# Mutating a minibinder against a bacterial SDR family oxidoreductase

Target sequence: MIGFTRALALELAPQQITVNAICPGWVDTEMAEQGMRAGAAASDMTFEEFREGALGRVPIKRIIQPEEVADLVAFLASPAAAAITGQTYNICGGQSMD

Starting binder sequence: SPRDEERRRLARREALRILRAIRERAADRPIPVIVPFADGEPLVYDGPPEPERTLIVIPFPGADEEEVRRAVRARAAEILRRRAQ

Folding the sequences together gives this model.
């Protein structure tokens, strides 16, 4: 995915189109809840125990809200970000660092 | 399998929730193409009628990388076609 993002960004830069990727961590959605329930079941944990463990590995110690992802998208789409292309952004509360 | 199908449905709902939040925050700004992937059907988010200037890819878990590439390239081609009118 990173290599694809870079290649397309180079291809479209002459047309002044930026290309970036966003990789969210745990986002507060039904999908994250179901993933945690499945993980809890597989590990013989309660949902609460699994959730605490999963979010405990996130440096900011909380789940990401969909609105936080949306705010990053809005910034990358704005004129202020016109020089930002070919990049990959983790919005994960510090769970992943490049 | 039924479990894989359920995961794809949930991933689609997560993508739609994020897209809805993006729409609410975009106001009058152009909305990039977002390509969520859990079921192979791209979710395209059309913004205001201003020239589109950006593509943003949000790969969800389990996404087929080739389907992602195809959807993003299709959207790029659409942007370029709109500019040519």
């Amino acid at each position: 995915m990173i290599g694809f993002t870079r290649a397309l960004a180079l291809e479209l830069a002459p047309q002044q189109i930026t290309v970036n990727a966003i990789c969210p961590g745990w986002v507060d959605t039904e999908m994250a809840e179901q993933g945690m329930r499945a993980g809890a079941a597989a590990s013989d944990m309660t949902f609460e125990e699994f959730r605490e463990g999963a979010l405990g590995r996130v440096p900011i110690k909380r789940i990401i809200q969909p609105e936080e992802v949306a705010d990053l998208v809005a910034f990358l789409a704005s004129p202020a970000a016109a020089a930002i292309t070919g990049q990959t952004y983790n919005i994960c509360g510090g769970q992943s660092m490049d | 399998s039924p479990r894989d199908e359920e995961r794809r449905r949930l991933a689609r709902r997560e993508a739609l929730r994020i897209l809805r939040a993006i729409r609410e925050r975009a106001a009058d700004r152009p909305i990039p193409v977002i390509v969520p992937f859990a079921d192979g059907e791209p979710l395209v988010y059309d913004g205001p009628p201003e020239p589109e200037r950006t593509l943003i890819v949000i790969p969800f878990p389990g996404a087929d990388e080739e389907e992602v590439r195809r959807a993003v390239r299709a959207r790029a081609a659409e942007i370029l076609r709109r500019r040519a009118q």

The target was a bacterial SDR family oxidoreductase, possibly a single domain of it. The site centred on the target strand T18–P24, which paired through its backbone with strand 3 of the 85-residue binder. On one side, binder helix 1 lay against target T29–Q34 and the target helix spanning P66–A77. On the other, binder helix 2 covered target M1 and the helix carrying F4, E11 and Q15.

Structures and outcomes alike came from computation, and none was measured in an assay. Each round mutated the baseline, meaning the best design up to that point.

## Round 1: R25→Q and R29→F

R25→Q with R29→F was predicted to be harmless, and the baseline stayed. In helix 1, glutamine kept contact with target A70 but gave up the packing against E67 and the salt bridge to D71. In the following loop, phenylalanine settled against target A74 and S78, which arginine had only grazed. The loss and gain may have cancelled.

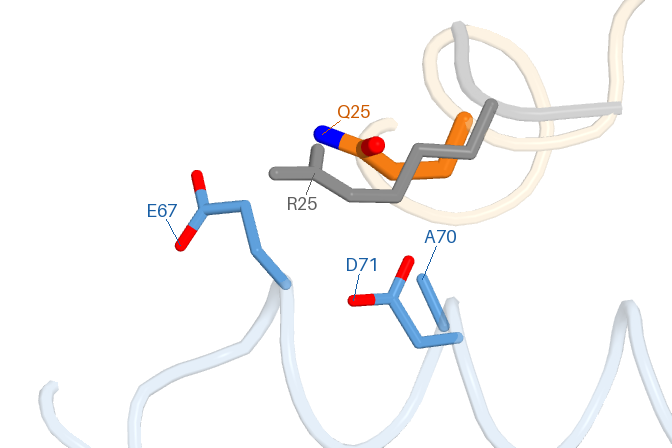
R25→Q beside target E67, A70 and D71, with the old side chain gray, the new one orange and target residues blue. Throughout, dashed lines are the polar contacts of just the one model drawn; the discussion ignores those that don't recur across predictions.

## Round 2: L10→M and E65→M

L10→M and E65→M left predicted affinity about the same and were not kept. Binder M10, in helix 1, touched target M31 and Q34 but no longer E30. Binder M65, in helix 2, still rested on target M1 without glutamate's hydrogen bond to its backbone, suggesting that this bond was dispensable.

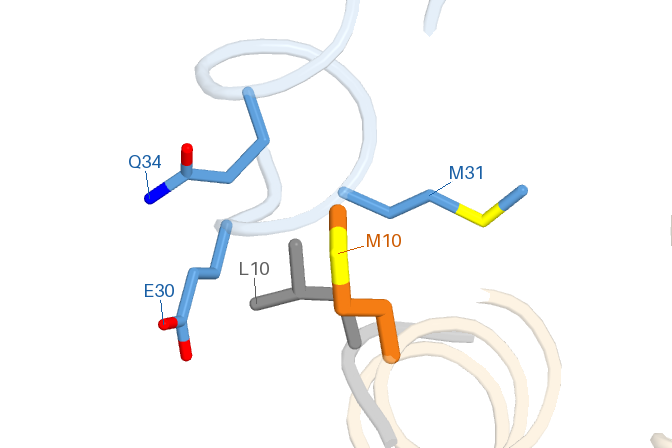
L10→M with target E30, M31 and Q34.

## Round 3: E14→N, R53→G, I58→D and E65→I

Predicted affinity decreased with E14→N, R53→G, I58→D and E65→I, and the set was discarded. The variant could not be placed reliably on the target, so its contacts were unknown. Binder I58 had rested on target P24, where burying a carboxylate could be costly. However, the other three residues had each made a hydrogen bond to the target, and no single cause could be assigned.

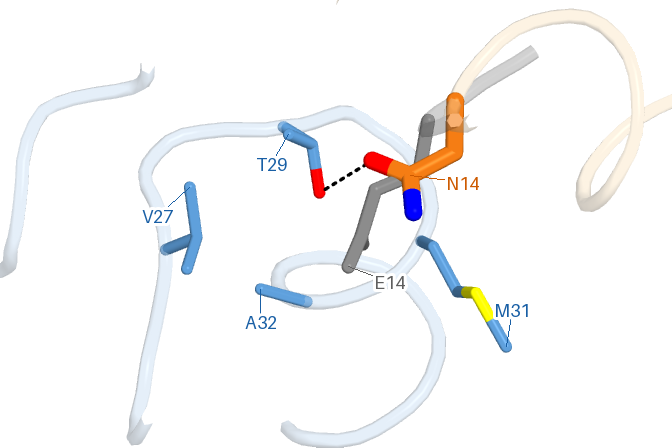
E14→N with target V27, T29, M31 and A32.

## Round 4: I56→V and R83→M

I56→V and R83→M made little difference to predicted affinity, leaving the baseline in place. Valine, one carbon smaller, preserved the nonpolar contacts from strand 3 to target I22 and V73. At the end of helix 2, methionine stayed against target I17 but lacked arginine's hydrogen bond to the Q15 backbone.

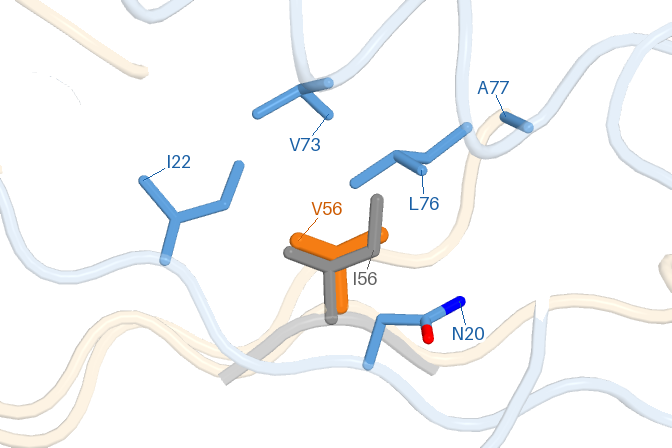
I56→V among target I22, V73, L76 and A77.

## Round 5: L55→Y and E65→T

The pair L55→Y and E65→T was predicted to be harmful and was dropped. No dependable binding arrangement emerged. Binder L55 had lain against target I17 and V19 while its backbone paired with T18 and N20. Since methionine had been tolerated at binder position 65, the bulky tyrosine on the pairing strand was the likelier cause, although it was not tested alone.

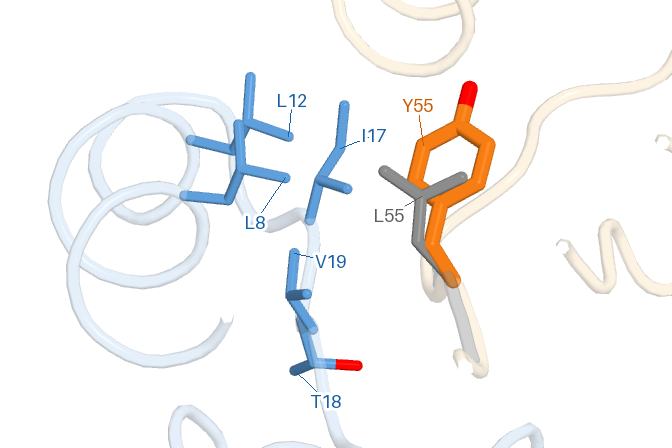
L55→Y near target L8, L12, I17 and V19.

## Round 6: L10→F and E14→D

With L10→F and E14→D, predicted affinity was essentially unchanged, and neither was retained. The shorter aspartate in helix 1 kept the hydrogen bond to target T29 and added bonds to the backbone of E30 and M31. Phenylalanine touched only target Q34, losing leucine's contacts with E30 and M31, which may have offset the new bonds.

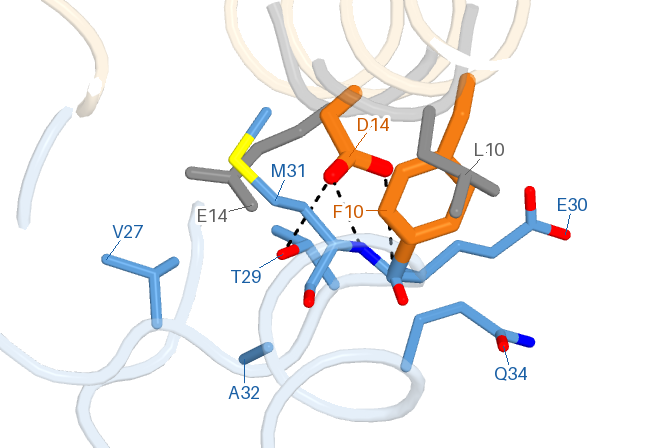
E14→D and L10→F with target T29, E30, M31 and Q34.

## Round 7: L10→R, R53→Y, E65→H and R69→Y

Together, L10→R, R53→Y, E65→H and R69→Y were predicted to be harmless but did not displace the baseline. Binder R10 traded leucine's packing for a hydrogen bond to target Q34, while binder E14 lost its bond to target T29. Tyrosine at 53 preserved the pairing with target T18, as suits a bond between backbones. In helix 2, H65 kept only its packing against target M1, and Y69 reached target L8 as well as F4.

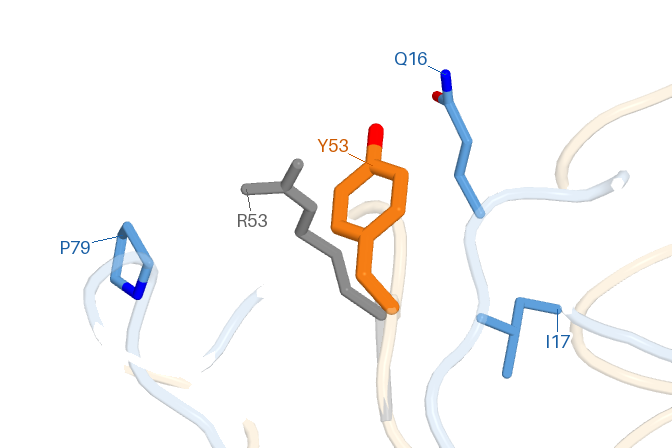
R53→Y near target Q16, I17 and P79.

## Round 8: V57→T and P59→V

Predicted affinity increased with V57→T and P59→V, and this variant became the baseline. Binder P59 had leaned on target C23, but proline has no backbone NH to donate. Valine formed a backbone hydrogen bond with target I22 and touched M1. Threonine at 57 kept the pairing with target N20 and I22 while losing contact with A21. Extended strand pairing was a plausible source of the gain, though the two mutations were not separated.

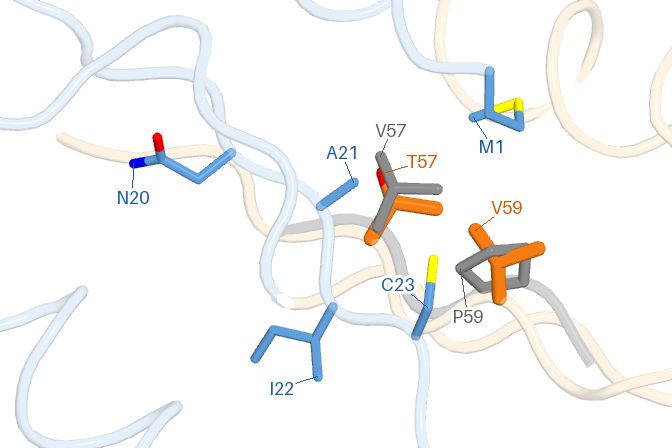
V57→T and P59→V with target M1 and N20–C23.

## Round 9: E14→S and R29→L

E14→S with R29→L was predicted to be helpful, and both were carried forward. Serine retained the hydrogen bond to target T29 and added one to the M31 backbone, at the start of a helix, where backbone NH groups often lack partners. Leucine rested on target A74 and A77, a small nonpolar patch that arginine had scarcely reached. Either could have contributed, although related contacts had brought no net gain in the combinations of rounds 1 and 6.

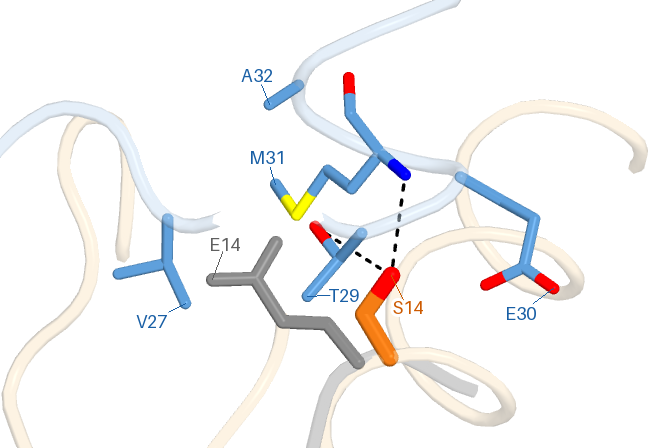
E14→S beside target T29, E30 and M31.

## Round 10: R13→F, L29→I, L55→F and P61→V

After R13→F, L29→I, L55→F and P61→V, predicted affinity was far lower, and the baseline stood. The binder shifted on the target. Its F55 lay against target Q16 and A82 instead of pairing with T18 and N20, and target T18 now paired with binder I56, suggesting a slipped strand. Binder I29 lost target A74, V61 gained target P24 and V69, and position 13 remained peripheral. As in round 5, an aromatic ring at 55 may have been hard to accommodate.

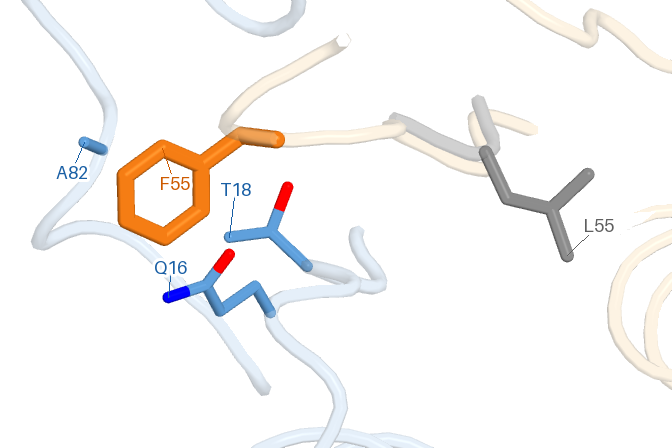
L55→F with target Q16, T18 and A82, the old binder laid onto the new pose.

## Round 11: R69→E and R73→A

R69→E and R73→A, both in helix 2, were predicted to be harmless and were not adopted. Both positions still touched target F4, and glutamate also packed against target M1 and bonded to its backbone. Alanine removed the salt bridge to target E11, which apparently mattered little or was compensated.

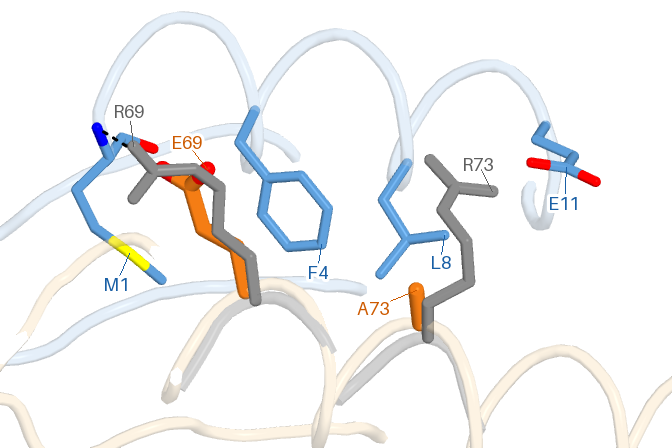
R69→E and R73→A with target M1, F4, L8 and E11.

## Round 12: L10→R, P36→G, E52→P and V72→A

Predicted affinity was higher with L10→R, P36→G, E52→P and V72→A, and all four entered the baseline. Where leucine had touched only target Q34, arginine lay along E30 and Q34 and hydrogen-bonded to the latter, a reasonable match for this polar patch. Binder A72 kept contact with target F4. Binder G36 made no lasting contact and P52 only brushed target I17, so contacts could not explain any contribution from those two.

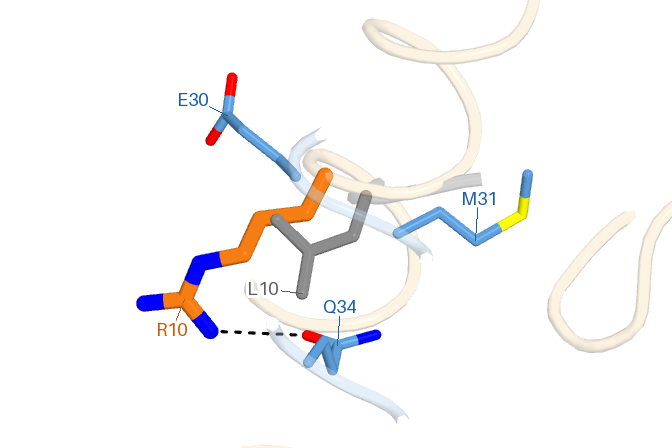
L10→R with target E30, M31 and Q34.

## Round 13: S14→G, I22→T, R53→Q and T54→M

The set S14→G, I22→T, R53→Q and T54→M was predicted to be very harmful and was rejected. Glycine lost serine's bonds to the backbone of target E30 and M31, and methionine lost both of threonine's bonds to target T18. In helix 1, the smaller, polar T22 kept target V73 but lost A70, while binder Q53 maintained its backbone pairing. Removing two hydrogen-bonding hydroxyls while thinning a nonpolar contact probably explained the drop.

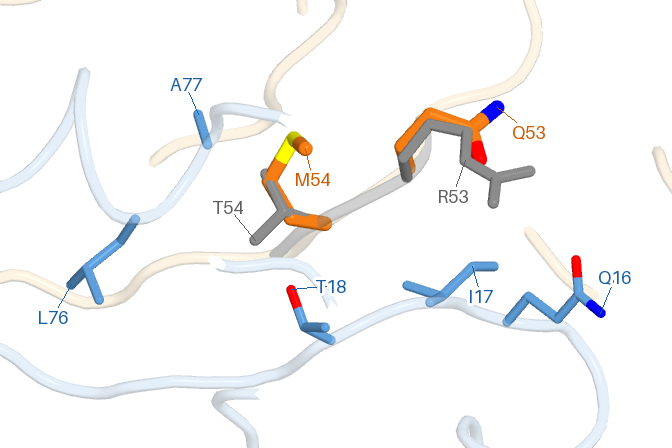
T54→M and R53→Q near target I17, T18, L76 and A77.

## Round 14: A21→I and I22→L

Predicted affinity decreased sharply with A21→I and I22→L, so neither was kept. Isoleucine at 21 pressed against target P66, E67 and A70, where alanine had made little contact. Yet binder L22 lost target A70, and binder R25 lost its packing against target A70 and D71. Extra bulk at 21 or altered branching at 22 may have spoiled the close fit between the helices.

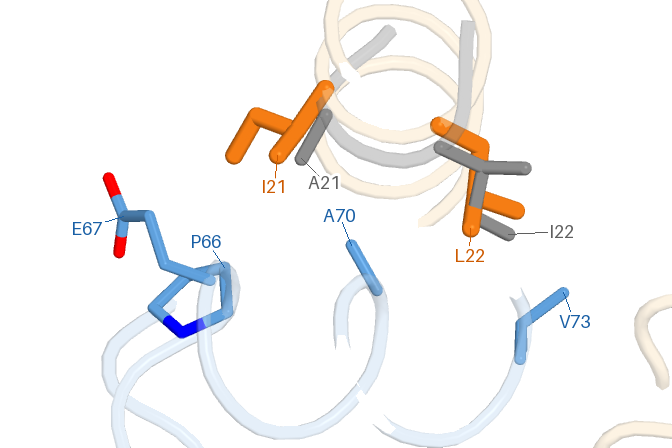
A21→I and I22→L against target P66, E67, A70 and V73.

## Round 15: R10→L and P52→R

R10→L and P52→R lowered predicted affinity and were set aside. Leucine still touched target E30 and Q34 but could not hydrogen-bond to Q34, and position 52 remained marginal beside target I17. The result was consistent with a useful polar contact from binder R10, although proline might instead have helped by stiffening the loop before strand 3.

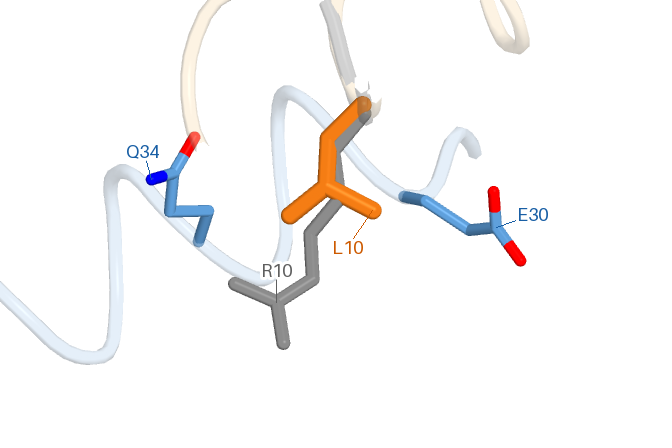
R10→L with target E30 and Q34.

## Round 16: D39→L, I58→V, F60→D and R83→P

With D39→L, I58→V, F60→D and R83→P, predicted affinity was much lower, and the baseline was retained. The variant's position on the target was uncertain. Binder F60 had covered target P24, V27 and M31, a nonpolar surface poorly suited to aspartate. Shortening binder I58 beside target P24 or putting proline into helix 2 could also have contributed, whereas binder D39 had hardly met the target.

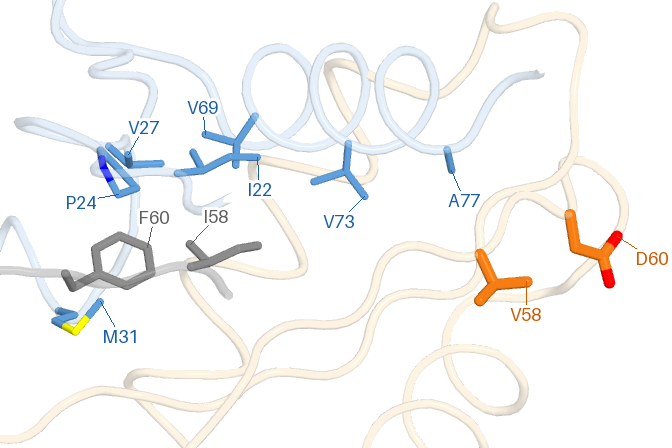
I58→V and F60→D with target I22, P24, V27 and M31, the variant laid onto the earlier design's pose.

## Round 17: S14→F and R73→H

S14→F with R73→H was predicted to be harmful and was not carried forward. Phenylalanine rested on target T29 and M31 but offered no hydroxyl to the backbone there, and binder F60 lost contact with target M31. Histidine kept target F4 while losing the salt bridge to E11. Because that loss had been tolerated in round 11, position 14 was the more likely cause.

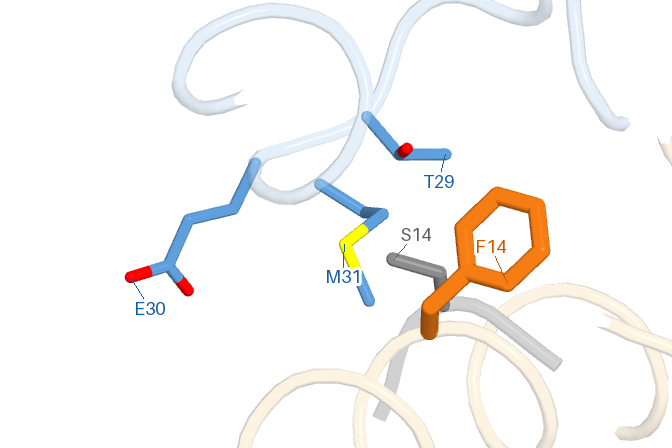
S14→F beside target T29, E30 and M31.

## Round 18: R10→L, P52→E, T57→V and V59→P

Predicted affinity decreased when R10→L, P52→E, T57→V and V59→P restored four starting residues, and the baseline stayed. Proline touched target M1 and C23 but forfeited the backbone bond to I22, while valine at 57 lost target M1. Leucine only skimmed target E30 and Q34. These losses supported the readings of rounds 8 and 12 without isolating any one mutation.

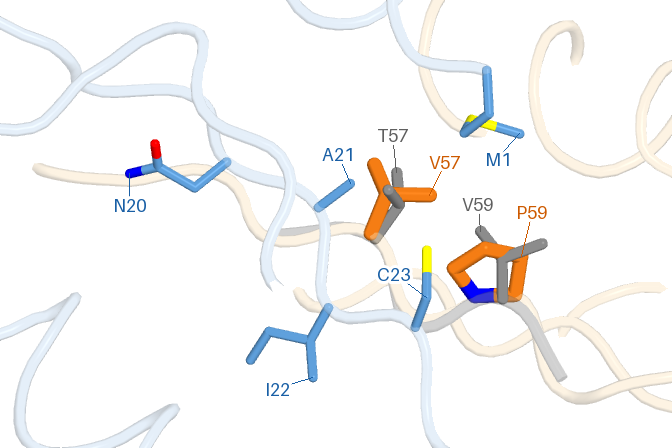
T57→V and V59→P with target M1 and N20–C23.

## The final design

The best design came from round 12 and carried L10→R, E14→S, R29→L, P36→G, E52→P, V57→T, P59→V and V72→A. Its predicted affinity was far higher than that of the starting binder, and its interface was modelled with confidence.

Final binder sequence: SPRDEERRRRARRSALRILRAIRERAADLPIPVIVGFADGEPLVYDGPPEPPRTLITIVFPGADEEEVRRAARARAAEILRRRAQ

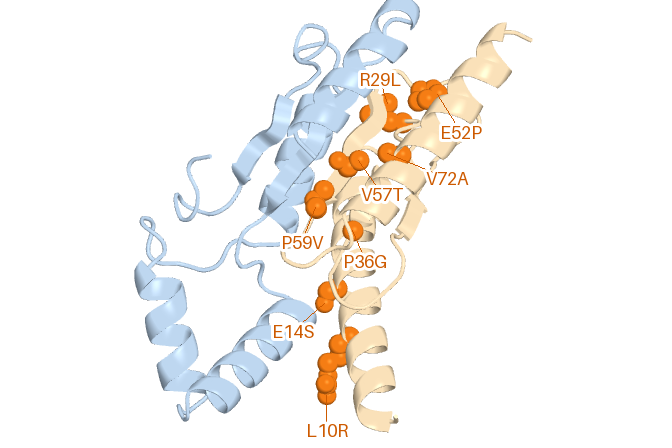
The final complex, with the target pale blue, the binder pale orange and side chains that differ from the start as orange spheres.

## What the predictions favored

The predictions favored a binder strand paired in register with target T18, N20 and I22 through the backbones of binder positions 53, 55, 57 and 59. The preferred strand had leucine at 55 and, alongside T57, a residue with a free backbone NH at 59, here valine. Binder T54 added hydrogen bonds to target T18, while nonpolar I56, I58 and F60 covered target I22, V73, P24, V27 and M31.

In helix 1, the favored combination was a small hydrogen-bonding residue at 14 for target T29–M31, arginine at 10 for target E30 and Q34, and alanine at 21 beside isoleucine at 22 facing target A70 and V73. Leucine at 29 suited target A74 and A77. The benefit of binder S14 arrived together with L29, and that of R10 was never separated from P52. Helix 2 covered target M1, F4, L8 and L12 and accepted varied side chains that preserved its packing.

The predictions disfavored variants with aromatic residues at binder position 55, aspartate at 58 or 60, proline at 59, glycine or phenylalanine at 14, methionine at 54, or reshaped side chains at 21 and 22. Each of these cautions rested on mutations made in combination.